Reshaping a minibinder for a Campylobacterales specificity protein

The starting design is a helical minibinder of 69 residues that lays its second helix across the target, a type I restriction modification DNA specificity domain-containing protein from Campylobacterales. All structures and binding effects described here come from computation, and none from measurement.

Target sequence: MCKRIMKHETNESGGIPFYKIGTFGGKADSYISQDLYENYKAKYPYPKQGQILISAAGTLGKSIIFNGEDSYFQDSNIVWIDNNQNKALDRFLYLLYINVIDWRRAGTKGGIIERLYNNNIKAIKIPLPPLEAQEKIVQAIERIELTINAAKERKEILQSKISSYIKNALC

Starting binder sequence: MSELEKFYASMTIDERIKKLEEMAKEYLNRVFGGLWKMEEAGEKFEEDKLPFIILTEEEDLPLFVFMNN

Predicted structure:
Amino acid sequence: MCKRIMKHETNESGGIPFYKIGTFGGKADSYISQDLYENYKAKYPYPKQGQILISAAGTLGKSIIFNGEDSYFQDSNIVWIDNNQNKALDRFLYLLYINVIDWRRAGTKGGIIERLYNNNIKAIKIPLPPLEAQEKIVQAIERIELTINAAKERKEILQSKISSYIKNALC
Amino acid sequence: MSELEKFYASMTIDERIKKLEEMAKEYLNRVFGGLWKMEEAGEKFEEDKLPFIILTEEEDLPLFVFMNN
């Protein structure tokens, strides 16, 4: 997990995005200085591009793939999966984590948890096909998702053009 | 007009997005459902014996996959 950031070390704008459980994967509402970011990133554990970041509190198991952009994360509330990818691709685990796992019961015999610990995550039993099959599954869903995102982007462009035409006609 | 062109002509962009999202959800349900069934049965995973279709570029064309299923 990242080094703890104190409230007085944060700003409302400007600098390196500082994500909390409510904002990670979206728009940051808190920032830290470049100098603090560089110092803490160099001195303390920090996630690598492609690793899965997971919310350990609040909405348990909310997950993103870390894209490597300059950013910092709330200490014990956002954790990441250290996976050597010998048996499971990070991208395959990500799909399983966002679509299949009941995080409120992760690693339990039915008990409800409100916080994820390493024992909960390690105790999750998952099906692991060969890595080549994992890669094909990941590529298939990523292609479908790319098609969806392209259609959504086209929709936004068309809506912007329609809004512009209406605005110009009214003027 | 091809069958694909006729189908697209009958759908809005919102409907196309919704169908694509349904396809993604259906694919994930088939894949993970099949994998869990094999795990519960204690079966070894061999790529050519998986109980679901691995989509290719030709098979993941959104509307053809739904129409040809």

Residues numbered up to 69 are the binder's, and all higher numbers are the target's. The binder's second helix follows a long target helix, from Lys155 back to Ile137, then reaches a hydrophobic patch around Phe92, Leu96 and Val100 and a loop bearing Pro127 and Pro129. Salt bridges join Asp14 to Lys155, Glu21 to Lys152, Glu47 to Lys136 and Glu57 to Arg143. This design is the first lead, and each variant is built on and compared with the current lead.

1. Does predicted binding rise after M23S, Y27L, L35R and F52Y? Met23 has no lasting hold on the target, while Tyr27 rests on Ala140, Leu35 on Pro127 and Pro129, and Phe52 on Ile137. No, it falls sharply. The variant finds no reliable placement. A charged arginine against the nonpolar prolines is a plausible cause, though any of the four substitutions could contribute.

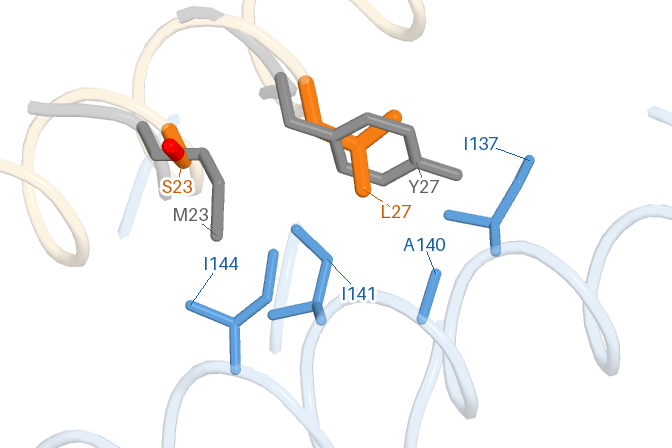
Y27L and M23S near the target's Ile137, Ala140, Ile141 and Ile144, with old side chains in gray, new ones in orange and target residues in blue. Throughout, dashed lines are the polar contacts of just the one model drawn; the text counts only contacts that most of the models share.

2. Which way does modelled binding move with L35F and E57D, given that Leu35 lies against the prolines and Glu57 pairs with Arg143? Steeply downward. How the variant would sit is uncertain. Phenylalanine may be too bulky for the proline site, and the shorter aspartate may struggle to reach Arg143.

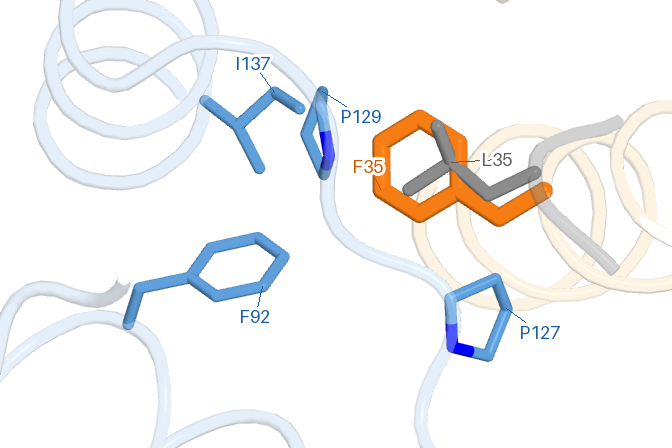
L35F beside the target's Phe92, Pro127, Pro129 and Ile137.

3. Do A24M and L35F damage predicted binding, where Ala24 only grazes Ile141 and Ile144, and Leu35 covers the prolines? They do; binding suffers. Again no dependable arrangement emerges. Two setbacks sharing L35F cast suspicion on the ring, although it is never tested alone.

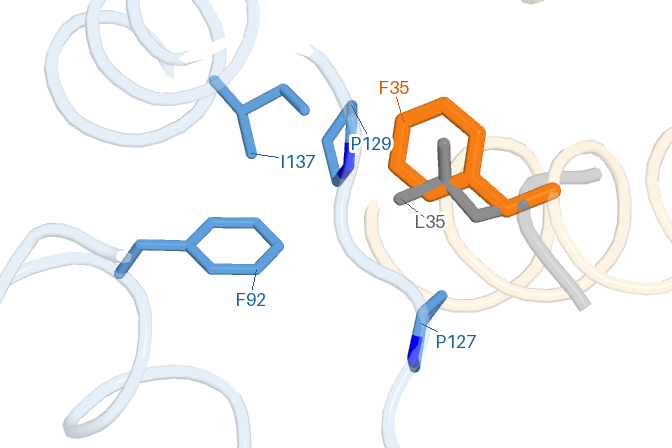
L35F with the target's Pro127 and Pro129, along with Phe92 and Ile137.

4. Please excuse the basic question, but what do L28A and L35I do to predicted affinity, when Leu28 touches Ile141 and Leu35 the prolines? They leave it about the same, so the lead stands. Ala28 meets Asn99 instead, and Ile35 keeps both prolines. Elsewhere, Ile53 reaches Ile144 and Glu57 lies less snugly on Arg143. Isoleucine probably serves because it matches leucine in size and hydrophobicity.

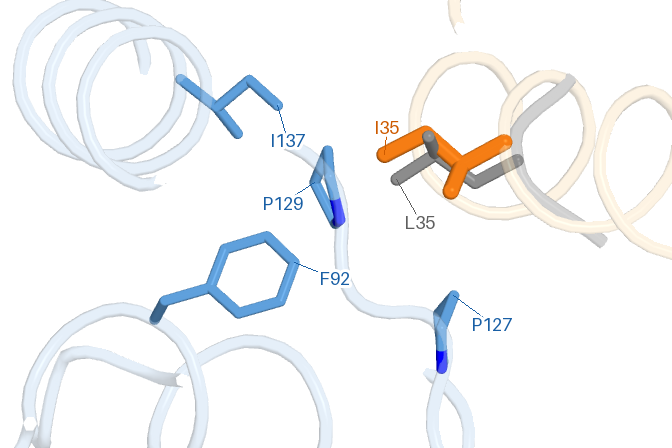
L35I among the target's Phe92, Pro127, Pro129 and Ile137.

5. Is binding expected to rise after F45Q and E57I? Phe45, in a binder loop, covers Pro127, Leu128 and Pro129, and Glu57 forms the salt bridge to Arg143. No, it falls. The binder's position becomes doubtful. One substitution puts a polar group on a greasy surface and the other removes a charge partner, so either could be responsible.

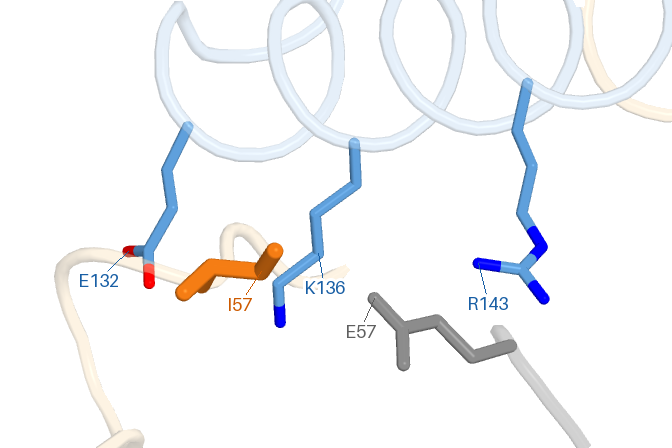
E57I near the target's Glu132, Lys136 and Arg143, with the variant laid onto the earlier design's pose.

6. Where does predicted binding go with L20E and E21V? Leu20 leans on Thr147 and Ile148, while Glu21 touches Ile148 and pairs with Lys152. It goes downward. No convincing complex forms. Pressing a carboxylate against Ile148 is probably costly, and valine cannot maintain the salt bridge.

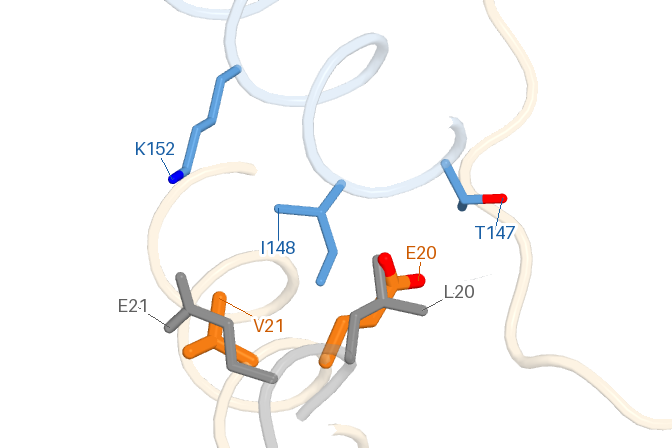
L20E and E21V facing the target's Thr147, Ile148 and Lys152.

7. Do Y27K and I54W harm modelled binding, with Tyr27 resting on Ala140 and Ile54 making no consistent contact? They do; binding weakens. Lys27 shifts to Ile144, and Trp54 finds no regular partner. Leu28 reaches Asn99, Phe64 reaches Thr147 and Met67 gains a backbone hydrogen bond with Arg154, but Glu57 lets go of Arg143. Losing that pair and the tyrosine ring may outweigh the gains.

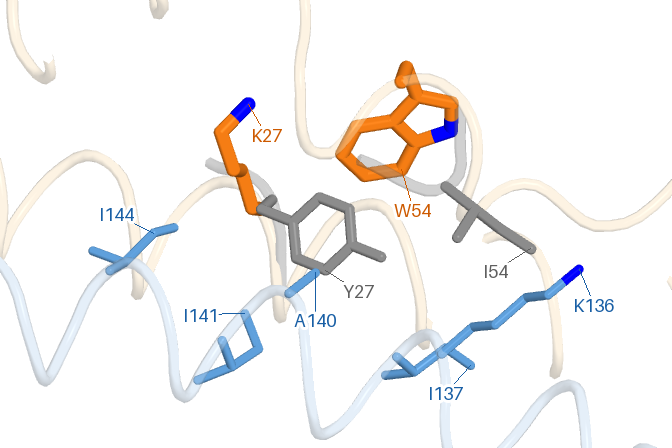
Y27K and I54W near the target's Lys136, Ile137, Ala140, Ile141 and Ile144.

8. What do A24E and E39M do to predicted affinity, given that Ala24 merely brushes Ile141 and Ile144, and Glu39 brushes Pro127? They raise it, and this variant becomes the current lead. Glu24 lies against Ile144 and Glu145, Met39 spreads over Lys125, Ile126 and Pro127, and Leu28 picks up Asn99. The added packing, notably methionine's flexible nonpolar chain along the loop, seems to outweigh having Glu24 near another acid.

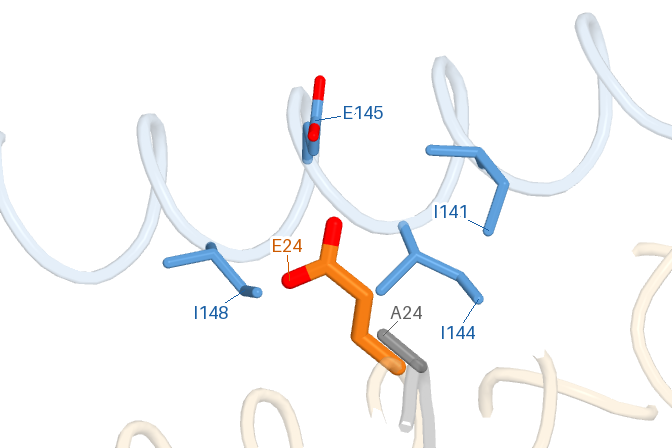
A24E beside the target's Ile141, Ile144, Glu145 and Ile148.

9. Does computed binding rise after L20A, E21K, W36Y and P51K? Leu20 touches Thr147 and Ile148, Glu21 touches Ile148 and pairs with Lys152, Trp36 covers Leu96, Val100, Ile126 and Pro127, and Pro51 has no stable contact. Yes, it rises, and all four carry forward. Ala20 and Lys21 keep Ile148, though Lys21 now faces a like charge in Lys152. Tyr36 retains Leu96, Val100 and Pro127, and Lys51 stays unengaged. Leu50 gains Pro130 and Ile54 gains Ala133 and Ile137, while Phe52 leaves Ile137 and the Glu47–Lys136 bridge opens. This resettling may be the benefit, but no single substitution can be credited.

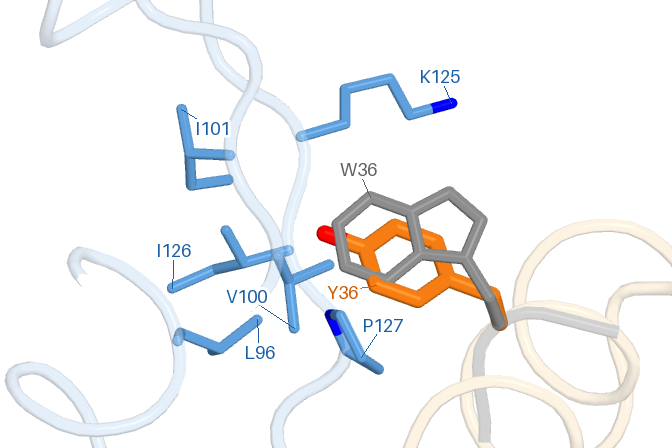
W36Y among the target's Leu96, Val100, Ile126 and Pro127.

10. In which direction do L28I and Y36F move predicted binding? Leu28 contacts Asn99 and Ile141, and Tyr36 contacts Leu96, Val100 and Pro127. Neither way; it stays about flat, and the lead is unchanged. Both new side chains keep the same partners, though Leu50 slips off Pro130. The tyrosine hydroxyl appears to matter little.

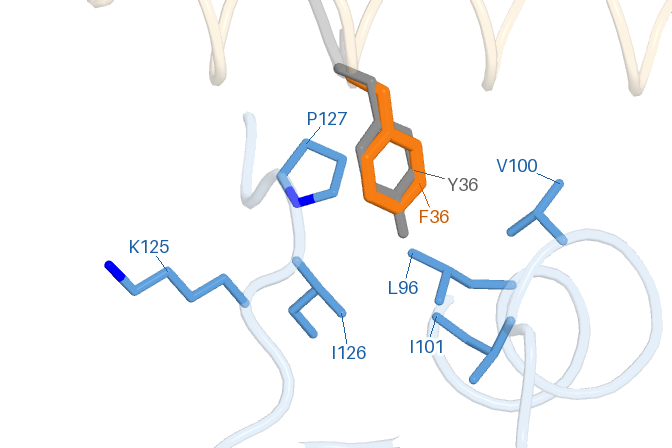
Y36F beside the target's Leu96, Val100 and Pro127.

11. Do F32L and F45V hurt predicted binding, when Phe32 nestles among Phe92, Leu95, Leu96 and Val100, and Phe45 spans Pro127 to Pro129? They do; binding drops. Leu32 holds only Leu96 and Val100, Val45 holds only Pro129, and Leu28 loses Asn99. The smaller side chains probably leave too much hydrophobic surface uncovered.

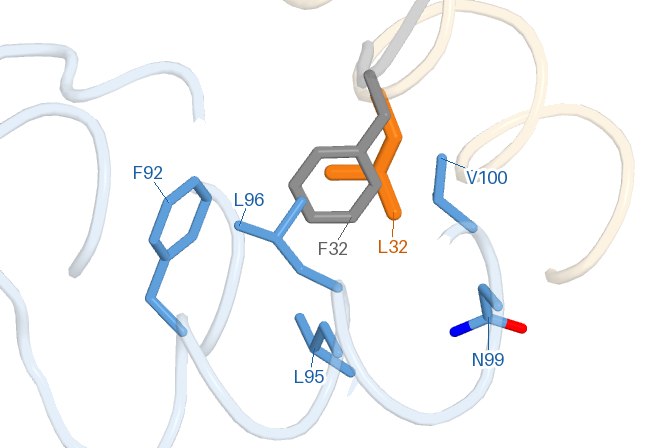
F32L at the target's Phe92, Leu95, Leu96 and Val100.

12. What happens to modelled affinity with F45M and I54N? Phe45 covers Pro127, Leu128 and Pro129, and Ile54 now lies on Ala133, Lys136 and Ile137. It increases, making this variant the current lead. Met45 still spans both prolines. Asn54 withdraws and Ile53 takes over its partners, while Leu50 leaves Pro129 and Pro130. Methionine seems to supply the reach that valine lacks, and Ile53 may fit the helix better than its neighbour, though the two effects cannot be separated.

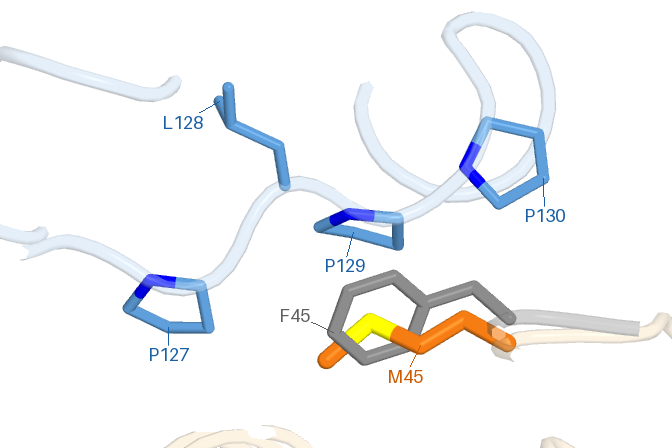
F45M along the target's Pro127, Leu128, Pro129 and Pro130.

13. Does predicted binding improve after E24R and I53N, where Glu24 sits against Ile144 and Glu145, and Ile53 against Ala133, Lys136 and Ile137? No, it declines. Arg24 keeps its neighbours and forms a salt bridge with Glu145, but Asn53 only skims Lys136. Glu58 replaces Asp60 as the partner of Arg143, and displaces Leu55 at Ala140. The lost isoleucine packing likely costs more than the new charge pair returns.

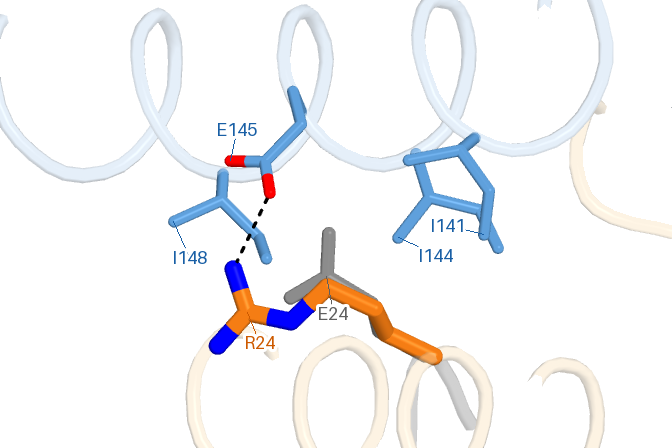
E24R beside the target's Ile141, Ile144, Glu145 and Ile148.

14. Which way is binding expected to move with F32K and Y36F, when Phe32 fills the patch around Phe92 and Leu96, and Tyr36 touches Val100 and Pro127? Far downward. The variant has no trustworthy placement. Since Y36F is tolerated in variant 10, the likelier cause is lysine's charge entering the hydrophobic patch.

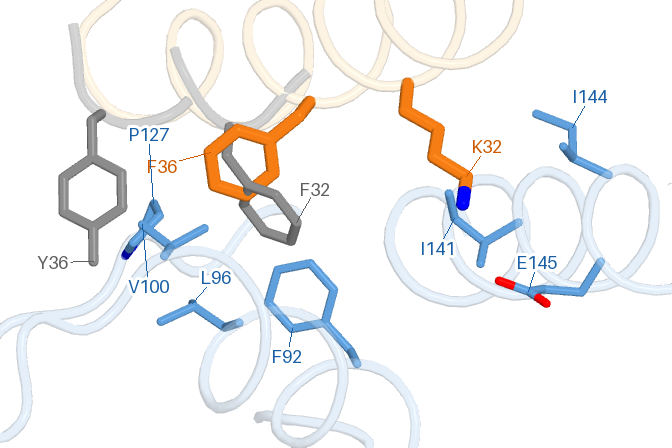
F32K and Y36F near the target's Phe92, Leu96, Val100 and Pro127, with the variant laid onto the earlier design's pose.

15. Do F32Y and D60P damage computed binding? Phe32 occupies that same patch, and Asp60 holds Arg143 through a salt bridge and a backbone hydrogen bond. They do; binding suffers badly. Tyr32 keeps all of phenylalanine's partners, whereas Pro60 disengages. Proline removes the charge and may distort the binder's fourth helix, but a hydroxyl buried at position 32 could also be costly.

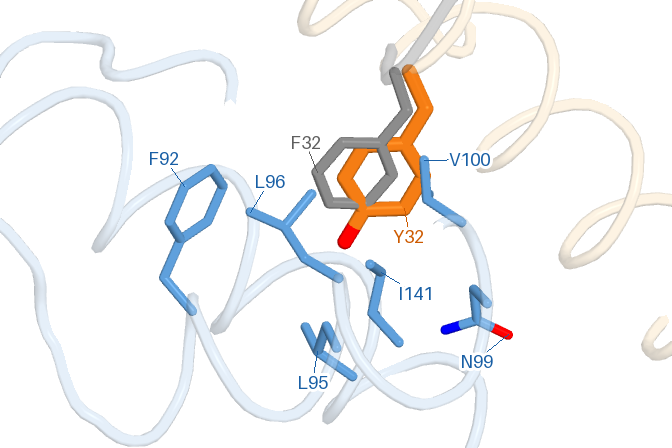
F32Y among the target's Phe92, Leu95, Leu96 and Val100.

16. What do F52Y and F64Y do to predicted affinity, considering that neither phenylalanine now engages the target consistently? They raise it, and the variant takes over as the current lead. Tyr52 remains unengaged and Tyr64 just grazes Arg143, yet Leu63 settles onto Arg143 and Ile144, and Met67 onto Thr147. The benefit looks indirect, perhaps a better seating of the fourth helix; the tyrosines' own contacts do not explain it.

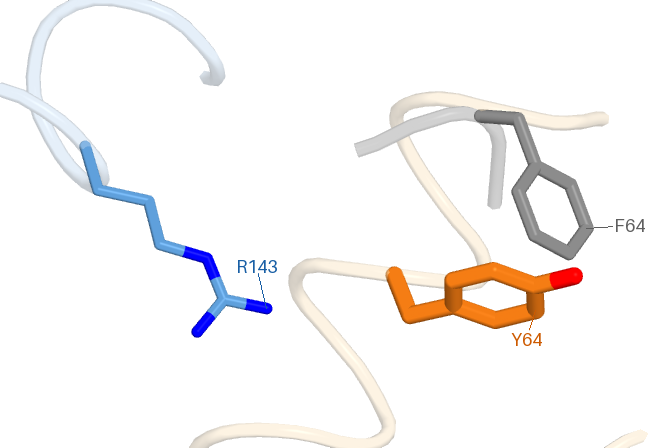
F64Y near the target's Arg143, with the old binder laid onto the new pose.

17. Does modelled binding rise after Y27E and E47H, given that Tyr27 covers Ala140 and Ile141, and Glu47 hardly reaches Lys136? No, it falls a long way. No clear binding arrangement remains. Variants with leucine, lysine or glutamate at position 27 all lose ground, which suggests this nonpolar stretch prefers the ring, though each carries other substitutions.

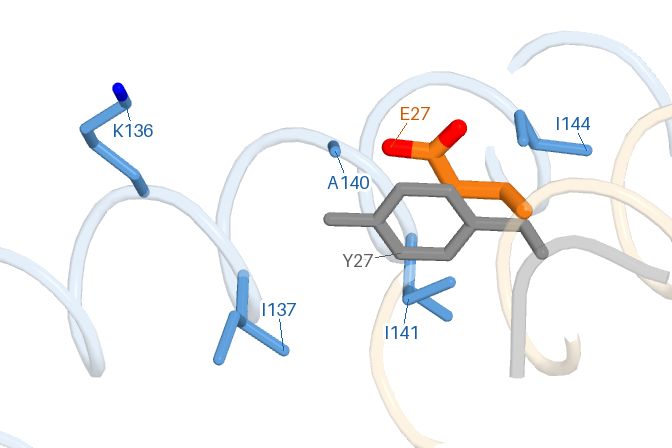
Y27E facing the target's Ile137, Ala140, Ile141 and Ile144.

18. Where do L35R, Y36I, M45W and N69D take predicted binding? Leu35 touches Phe92 and both prolines, Tyr36 touches Leu96, Val100 and Pro127, Met45 spans the prolines, and Asn69 brushes Arg154. Sharply downward. The binder cannot be placed with any assurance. Arginine at 35 again accompanies a large loss, but changing the shapes of two other hydrophobic contacts could hurt as well.

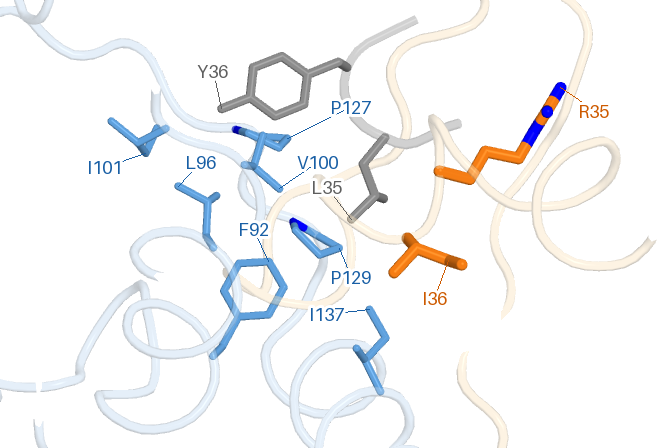
Y36I and L35R near the target's Phe92, Leu96, Val100, Pro127 and Pro129, with the variant laid onto the earlier design's pose.

The best design overall is variant 16, which has a confidently modelled interface and is predicted to bind far better than the start. It carries L20A, E21K, A24E, W36Y, E39M, F45M, P51K, F52Y, I54N and F64Y.

Final binder sequence: MSELEKFYASMTIDERIKKAKEMEKEYLNRVFGGLYKMMEAGEKMEEDKLKYINLTEEEDLPLYVFMNN

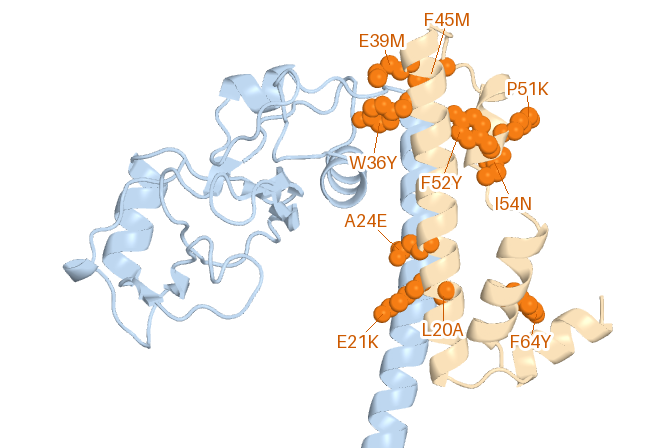
The whole final complex, with the target in pale blue, the binder in pale orange and side chains that differ from the start as orange spheres.

So what does this target want from a binder? The predictions favor a hydrophobic core: phenylalanine at 32 against Phe92, Leu95, Leu96 and Val100, leucine or isoleucine at 35 on the prolines, and an aromatic ring at 36. Methionines at 39 and 45 suit the loop from Lys125 to Pro129.

Along the target's long helix, they favor tyrosine at 27 and nonpolar packing from Ile13, Ile17, Leu28, Val31, Ile53, Leu63 and Met67, with alanine sufficient at 20. The best design also keeps acids facing Arg143 and Lys155, from Asp60 and Asp14. Charge matching seems secondary at 21 and 24, where like charges are tolerated.

The predictions argue against charges at 27, 32 and 35, a ring at 35, smaller side chains at 32 and 45 together, and trading nonpolar packing for a salt bridge. Because every variant combines substitutions, advice on any single position remains an inference.